The target is a DUF2093 domain-containing protein from Asticcacaulis.

Target sequence: MHTPSPLPGQAVLHYGDGDYTIMRPGKFVLCAVSGRQVPLEALKYWNPRTQEAYAGPEEATQAWKNLKR

Starting antibody Fv, numbered sequentially along each chain: VH: QVQLQQSGPRLVRPSQTLSLTCAISGDSDDFDFFKWSWIRQSPSRGLEWLGRTYYYYGWRNDYAVSVKSRITVNPDTSRNQFTLQLNSVTPEDTALYYCARGWLVLSVSDFVLMYWGQGTLVTVSS VL: QSALTQPASVSGSPGQSITISCTGTSSVVRYLNYLSWYQQHPDKAPKVLLYELSRRPSGVSSRFSGSKSGNTASLTISGLQAEDQADYHCSSRVNSGSLVFGGGTKLTVL

Here is the predicted structure of the unmutated complex.
């Protein structure tokens, strides 16, 4: 089993309902839709079931639409 | 543009069930991509969020503690609408009732109410 | 007793800046980065002005801005105009996972 290594400074989080736990320290995560870096202090959108983070509500909405298609 | 059109009786007797319907029209966004809320407003209580329904791996509901024992919010996706039922009403339930569309389920902090219905004044009296 | 406390009224003159406060109790304080502001004109439904504390939806004037300090969120309206006369409500998630509103603030433009 192979998983890509995080980028330098990229955190690894476990997303829960209403919060997250830091699994690997870092300064940002990647938006699953846009690929943009999302600083942890600006991270407000994620899906606990897919473990995906999003840059904003538009990206989160697009991810949900993609899951339903 | 998305429009929320409310309907339902405007006078309800104490102990009866208040029932309102919110019909959605306009742009073709899928119904199950959003959260659908009921809110009420009165001079004594201000704005009060009552509850919502949304689809997130099955239909789900969240209800305000103050009404949780009496409230039901149901989706009706085939008619592109959702309903409020509030059982065992008293005159304290007299209020202007609104339906509203919120942000998608994928945001765990998503309580923003972007689109609102026009409001329905419901009077509870004998 | 509200989890969010607002002044009942504020006033200002055209062209001035005014600030409306919204102070949270312990049940909402950790959610203030998600706080929303709504404007409500008489006989109209509320309309969202700001969400996520300071983010403006498309079509909302940059005269409206949001911030927080400690347990208090603030809505600032710069260049006050007559049509800004309305009620203003803050709202936030509470610890119980539901939404609450502040008591509302009536803005009078003199």
């Amino acid at each position: 089993m192979h998983t890509p290594s995080p980028l330098p400074g990229q955190a690894v989080l476990h997303y829960g309902d209403g919060d997250y736990t830091i699994m690997r320290p870092g300064k940002f995560v990647l938006c699953a839709v846009s690929g943009r870096q999302v600083p942890l202090e600006a991270l407000k959108y994620w899906n606990p079931r897919t473990q995906e983070a999003y840059a904003g509500p538009e990206e989160a909405t697009q991810a949900w639409k993609n899951l339903k298609r | 543009q998305v429009q929320l059109q409310q309907s339902g009786p405007r006078l309800v007797r104490p102990s009866q069930t208040l029932s309102l319907t919110c019909a959605i029209s306009g742009d073709s966004d899928d119904f199950d991509f959003f959260k659908w809320s009921w809110i009420r407003q009165s001079p004594s209580r201000g704005l009060e969020w009552l509850g919502r329904t949304y689809y997130y791996y099955g239909w789900r509901n969240d209800y305000a503690v103050s009404v949780k024992s009496r409230i039901t919010v149901n989706p009706d996706t085939s008619r592109n609408q959702f309903t409020l039922q509030l059982n065992s009403v008293t005159p304290e339930d007299t209020a202007l009732y609104y339906c509203a569309r919120g942000w998608l389920v994928l945001s765990v902090s998503d309580f923003v109410l972007m689109y609102w219905g026009q409001g329905t004044l419901v009077t509870v009296s004998s | 007793q509200s989890a969010l406390t607002q002044p009942a009224s504020v006033s200002g003159s055209p062209g001035q800046s005014i600030t409306i406060s919204c102070t949270g109790t312990s049940s909402v304080v950790r959610y203030l980065n998600y706080l929303s502001w709504y404007q409500q004109h008489p006989d109209k439904a509320p309309k969202v002005l700001l969400y996520e504390l300071s983010r403006r939806p498309s079509g909302v004037s940059s005269r409206f801005s949001g911030s927080k300090s400690g347990n208090t969120a603030s809505l600032t309206i710069s260049g006050l105009q007559a049509e800004d006369q309305a009620d203003y409500h803050c709202s936030s998630r509470v610890n119980s996972g539901s939404l609450v509103f502040g008591g509302g603030t009536k803005l009078t433009v003199l």

All structures and binding outcomes here are computational predictions, and none has been measured.

## Heavy-chain Phe33

Problem: What does changing heavy-chain phenylalanine 33 to glutamine do?

Solution: Computed binding goes down, so the starting design remains the template, the best design so far. In CDR-H1, Phe33 rests against the target's Trp64, Lys65 and Lys68. The variant cannot be placed reliably, but polar glutamine probably suits this helical surface less well than a hydrophobic residue.

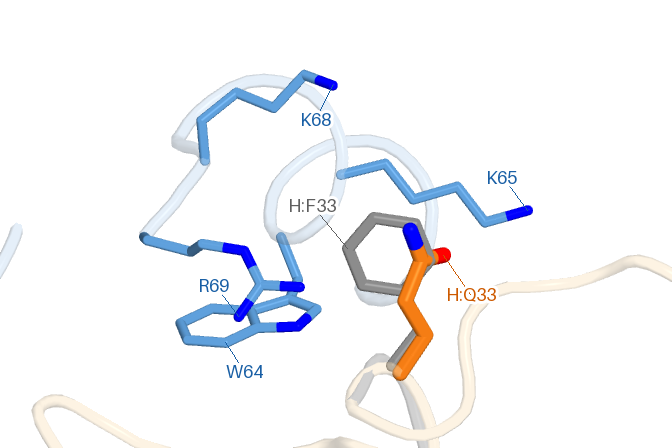
Heavy-chain phenylalanine 33 (gray) to glutamine (orange), with target Trp64, Lys65, Lys68 and Arg69 (blue). Here and below, any dashes link polar atoms that lie close in one sampled model; some don't hold up in repeat predictions, and the text doesn't count them.

## Heavy-chain Asp32

Problem: How does heavy-chain aspartate 32 to glycine fare?

Solution: The calculation disfavors it. This CDR-H1 aspartate makes a backbone hydrogen bond to target Trp64 and a salt bridge with Lys68. The variant's pose is uncertain, but glycine removes the charge and may loosen the loop.

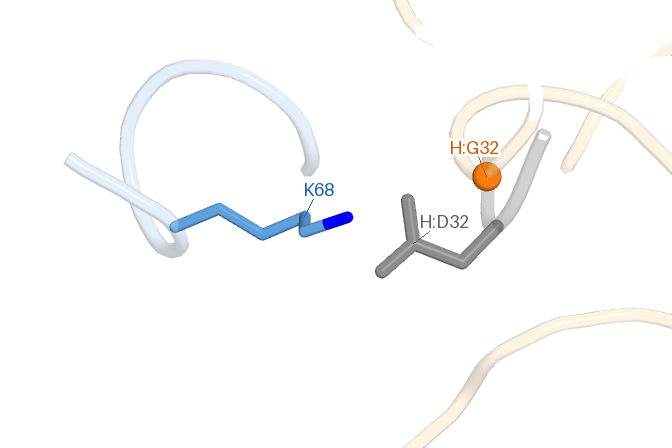
Heavy-chain aspartate 32 to glycine, beside target Lys68.

## Light-chain Glu52

Problem: What follows from changing light-chain glutamate 52 to methionine?

Solution: Computed binding drops. From CDR-L2, Glu52 lies against target Lys44 and Tyr45, forming a salt bridge with the first and a hydrogen bond with the second. No dependable pose emerges, and neutral methionine is unlikely to replace either bond.

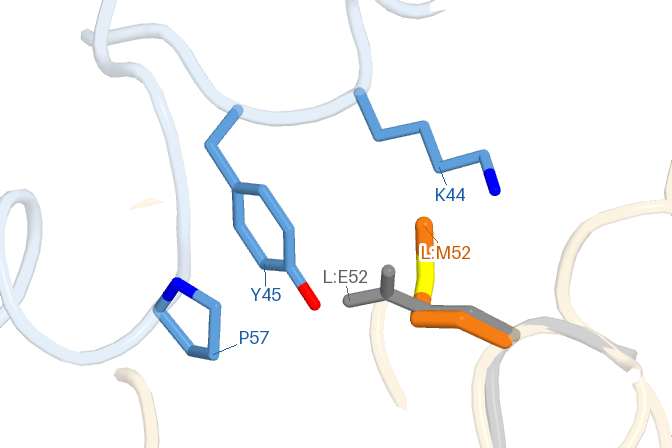
Light-chain glutamate 52 to methionine, overlaid on the template's pose, with target Lys44, Tyr45 and Pro57.

## Heavy-chain Tyr57

Problem: What is the effect of heavy-chain tyrosine 57 to arginine?

Solution: The substitution is disfavored by the calculation. Tyr57, in CDR-H2, leans on target Arg49. Arginine's contacts are unresolved, but a second positive charge could be repelled there.

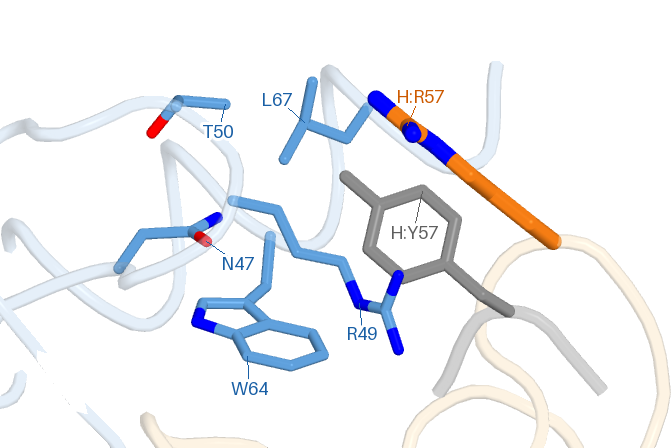
Heavy-chain tyrosine 57 to arginine, near target Asn47, Arg49 and Trp64.

## Glutamine at heavy-chain 57

Problem: How does heavy-chain tyrosine 57 to glutamine compare with the template?

Solution: Computed binding falls, and the pose is again unreliable. Glutamine is neutral, which suggests that losing the ring against target Arg49 matters even without repulsion.

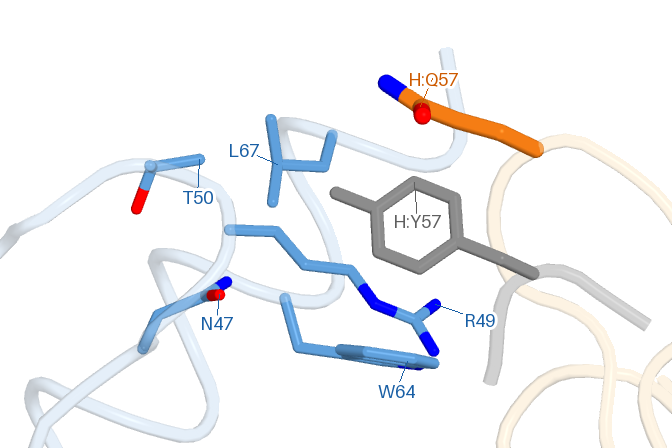
Heavy-chain tyrosine 57 to glutamine, near target Asn47, Arg49 and Trp64.

## Heavy-chain Leu106

Problem: What happens on changing heavy-chain leucine 106 to tyrosine?

Solution: Computed binding goes down. Leu106 of CDR-H3 nestles among target Asn47, Tyr54, Ala60 and Trp64. Tyrosine's hydroxyl-tipped ring may be too long or polar for this pocket, though there is no trustworthy pose to confirm it.

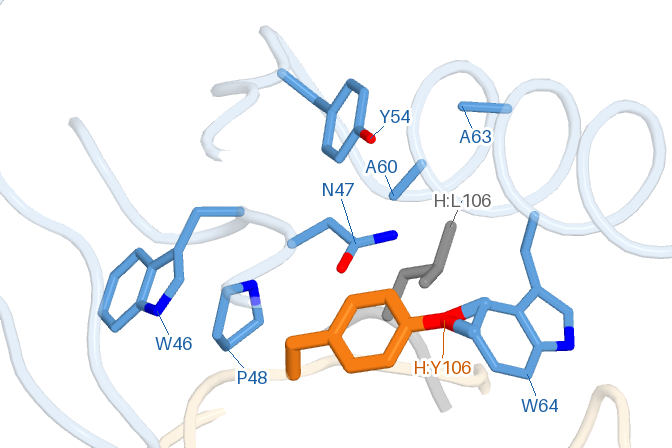
Heavy-chain leucine 106 to tyrosine, among target Asn47, Tyr54, Ala60 and Trp64.

## Light-chain Arg93

Problem: What does light-chain arginine 93 to glutamate do?

Solution: The calculation disfavors this charge reversal in CDR-L3. Arg93 has no consistent target contact in the template, and the variant's placement is uncertain, so these contacts do not explain the result.

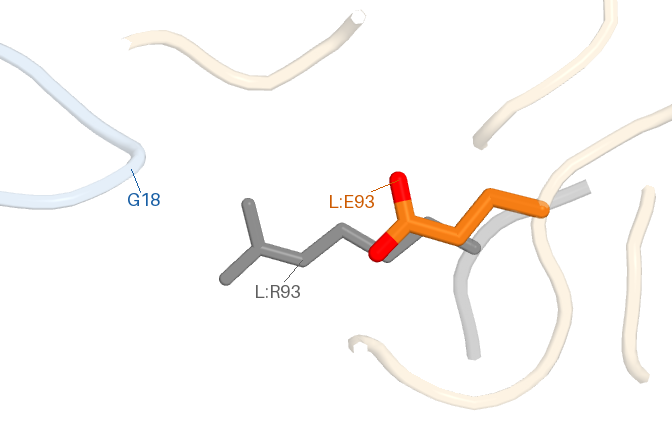
Light-chain arginine 93 to glutamate, near target Gly18.

## Asparagine at heavy-chain 57

Problem: How does heavy-chain tyrosine 57 to asparagine fare?

Solution: Computed binding declines, and the template is still the starting design. The variant has no reliable pose, but a short amide probably cannot cover target Arg49 as the ring does.

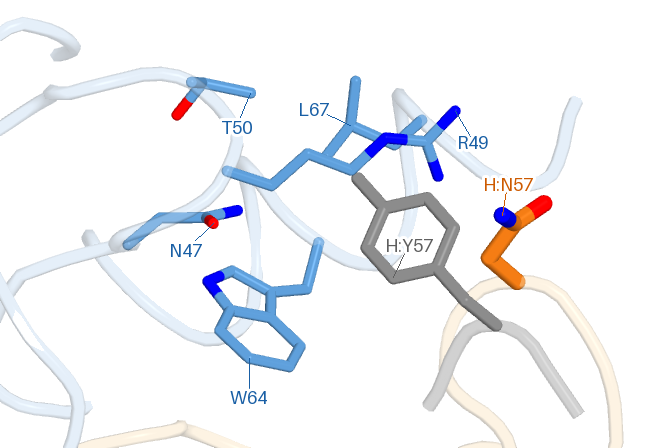
Heavy-chain tyrosine 57 to asparagine, near target Asn47, Arg49 and Trp64.

## Heavy-chain Leu104

Problem: What is the effect of heavy-chain leucine 104 to histidine?

Solution: Computed binding goes up, and this variant becomes the template. In CDR-H3, leucine simply touches target Thr61, whereas histidine hydrogen-bonds to it and fits against Tyr45 and Ala60. A ring with polar nitrogens seems to suit this mixed surface.

Elsewhere, heavy-chain Tyr56 gains packing with target Asn47 and a hydrogen bond to the Arg49 backbone, and heavy-chain Val105 meets target Trp64. Light-chain Glu52 no longer rests on target Tyr45.

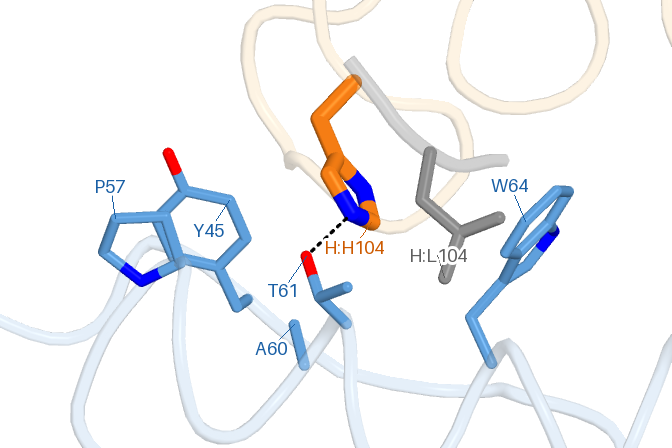
Heavy-chain leucine 104 to histidine, with target Tyr45, Ala60 and Thr61.

## Leucine at heavy-chain 33

Problem: What follows from changing heavy-chain phenylalanine 33 to leucine?

Solution: Computed binding rises sharply, and the substitution joins His104 in the template. Phenylalanine contacts target Thr61, Trp64 and Lys65 at this stage, and leucine keeps only Thr61 and Trp64. No new contact explains the gain. Given glutamine's result, the site may want a hydrophobic side chain, with the smaller leucine fitting more easily.

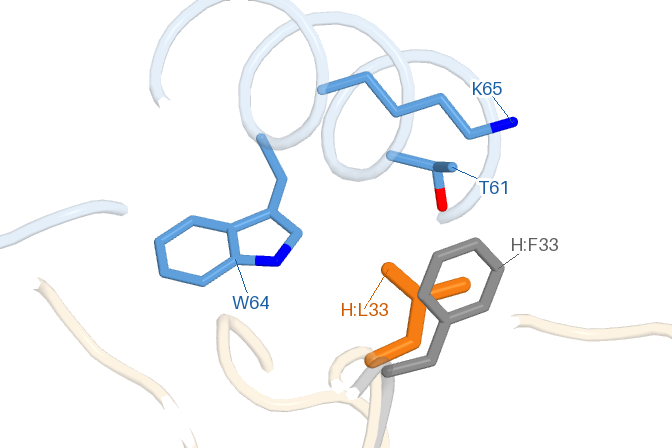
Heavy-chain phenylalanine 33 to leucine, with target Thr61, Trp64 and Lys65.

## Heavy-chain Trp103

Problem: What happens on changing heavy-chain tryptophan 103 to glycine?

Solution: The calculation strongly favors it, and the template takes it on. Tryptophan only grazes target Tyr45, and glycine makes no lasting contact, but heavy-chain Leu106 regains contact with target Tyr54. Shedding a bulky, little-used side chain may let CDR-H3 settle better.

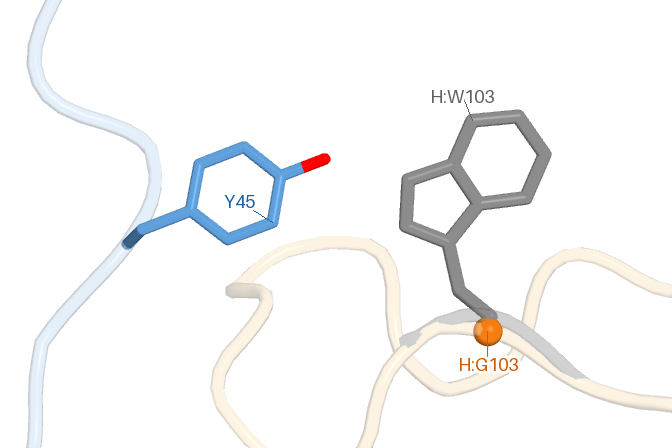
Heavy-chain tryptophan 103 to glycine, near target Tyr45.

## Phenylalanine at heavy-chain 106

Problem: How does heavy-chain leucine 106 to phenylalanine fare?

Solution: Computed binding is about level, so leucine stays. Phenylalanine keeps leucine's pocket contacts and backbone hydrogen bond with target Trp46, and adds packing against Trp46 and Ala63. Heavy-chain Asp30 reaches target Trp64, and light-chain Tyr31 reaches target Asp19. Target Asp17 loses both its salt bridge with light-chain Arg93 and its like-charge encounter with heavy-chain Asp110.

These changes may offset each other. Since a ring fits, tyrosine's hydroxyl may have been the obstacle, although that variant had a different template.

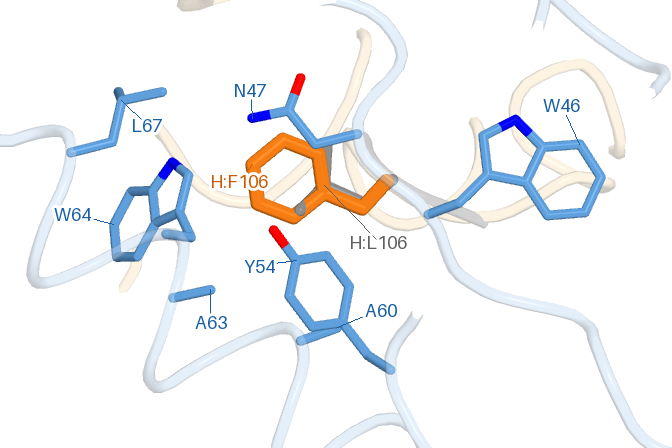
Heavy-chain leucine 106 to phenylalanine, among target Trp46, Tyr54, Ala63 and Trp64.

## Isoleucine at heavy-chain 57

Problem: What does heavy-chain tyrosine 57 to isoleucine do?

Solution: Computed binding falls steeply, so tyrosine stays. In this template it hydrogen-bonds to target Asn47 and lies against Arg49, Trp64 and Arg69, while isoleucine retains only Arg49. Heavy-chain Tyr56 picks up packing with target Arg49, but heavy-chain Asp32 loses its hydrogen bond to target Trp64, and heavy-chain Leu106 leaves target Tyr54. Hydrophobicity alone apparently cannot replace the ring and hydroxyl.

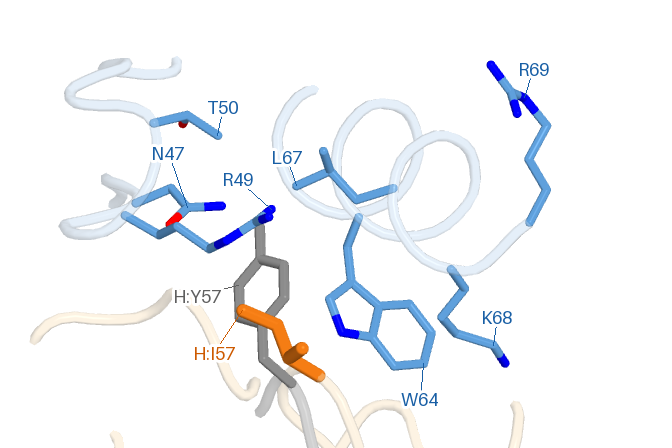
Heavy-chain tyrosine 57 to isoleucine, with target Asn47, Arg49, Trp64 and Arg69.

## Heavy-chain Lys35

Problem: What is the effect of heavy-chain lysine 35 to glycine?

Solution: Computed binding hardly moves, and the template is unchanged. Neither residue steadily engages the target from this CDR-H1 position. Light-chain Tyr31 gains contact with target Gly18 and Asp19, and light-chain Ser96 with target Asp17. Meanwhile, heavy-chain Leu106 leaves target Tyr54, and target Asp17 loses both the attraction of light-chain Arg93 and the repulsion of heavy-chain Asp110. The shifts plausibly cancel.

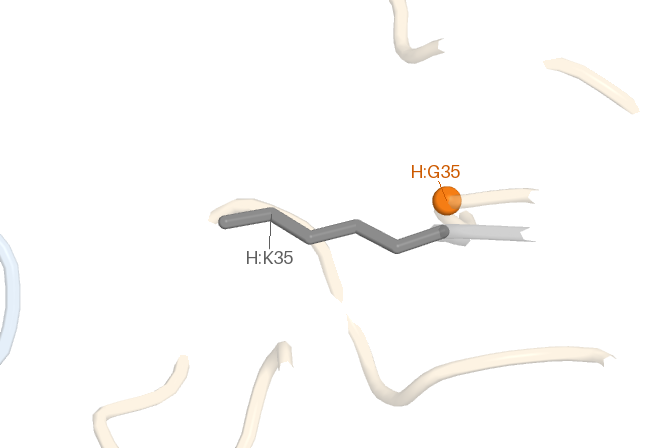
Heavy-chain lysine 35 to glycine, with no target residue near enough to show.

## Heavy-chain Ser107

Problem: How does heavy-chain serine 107 to threonine fare?

Solution: The calculation disfavors it, so serine stays. Both residues sit against target Tyr45, and threonine adds a hydrogen bond to the Lys44 backbone. However, heavy-chain Leu106 loses contact with target Tyr54, suggesting that the branched side chain nudges CDR-H3 out of place.

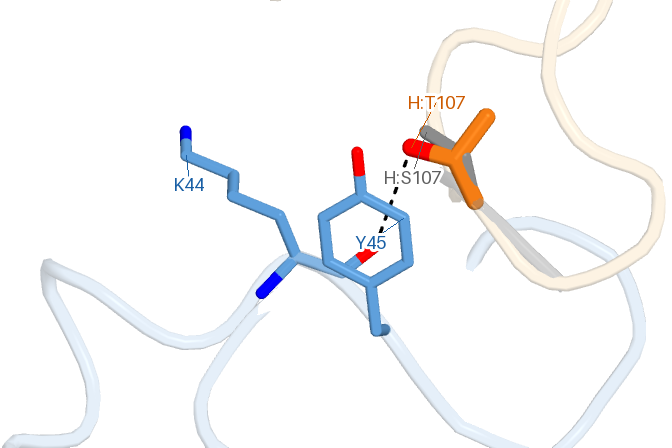
Heavy-chain serine 107 to threonine, with target Lys44 and Tyr45.

## What the predictions favor

The best design carries three heavy-chain substitutions: leucine 104 to histidine, phenylalanine 33 to leucine and tryptophan 103 to glycine. Its computed binding is far above the starting design's, and its interface is predicted with confidence.

Final sequence: VH: QVQLQQSGPRLVRPSQTLSLTCAISGDSDDFDLFKWSWIRQSPSRGLEWLGRTYYYYGWRNDYAVSVKSRITVNPDTSRNQFTLQLNSVTPEDTALYYCARGGHVLSVSDFVLMYWGQGTLVTVSS VL: QSALTQPASVSGSPGQSITISCTGTSSVVRYLNYLSWYQQHPDKAPKVLLYELSRRPSGVSSRFSGSKSGNTASLTISGLQAEDQADYHCSSRVNSGSLVFGGGTKLTVL

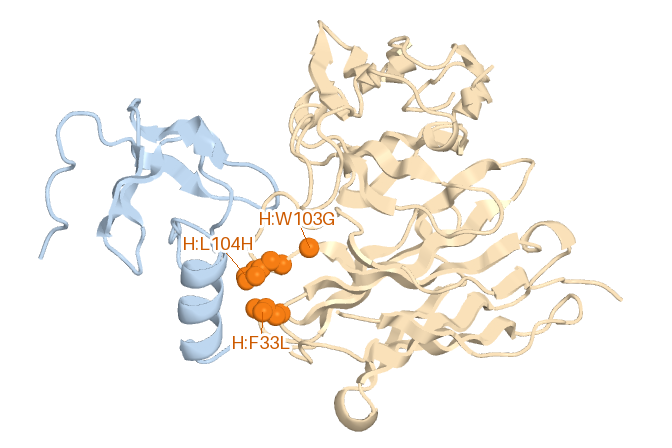
The final complex, with the target pale blue, the binder pale orange and the substituted side chains as orange spheres.

On the heavy chain, the predictions favor a compact hydrophobic residue at 33 against target Thr61 and Trp64, histidine at 104 bonding to target Thr61, and glycine at 103. They favor leucine or phenylalanine at 106, in the pocket lined by target Tyr54, Ala60 and Trp64, and tyrosine at 57 beside target Asn47 and Arg49.

They also favor complementary charges. In the final model, heavy-chain Asp32 pairs with target Arg69, light-chain Glu52 with target Lys44, and light-chain Arg93 with target Asp17.

The calculation argues against removing those charges or replacing heavy-chain Tyr57. It also disfavors heavy-chain glutamine at 33, tryptophan at 103, tyrosine at 106 and threonine at 107, where even an added hydrogen bond comes with lower computed binding.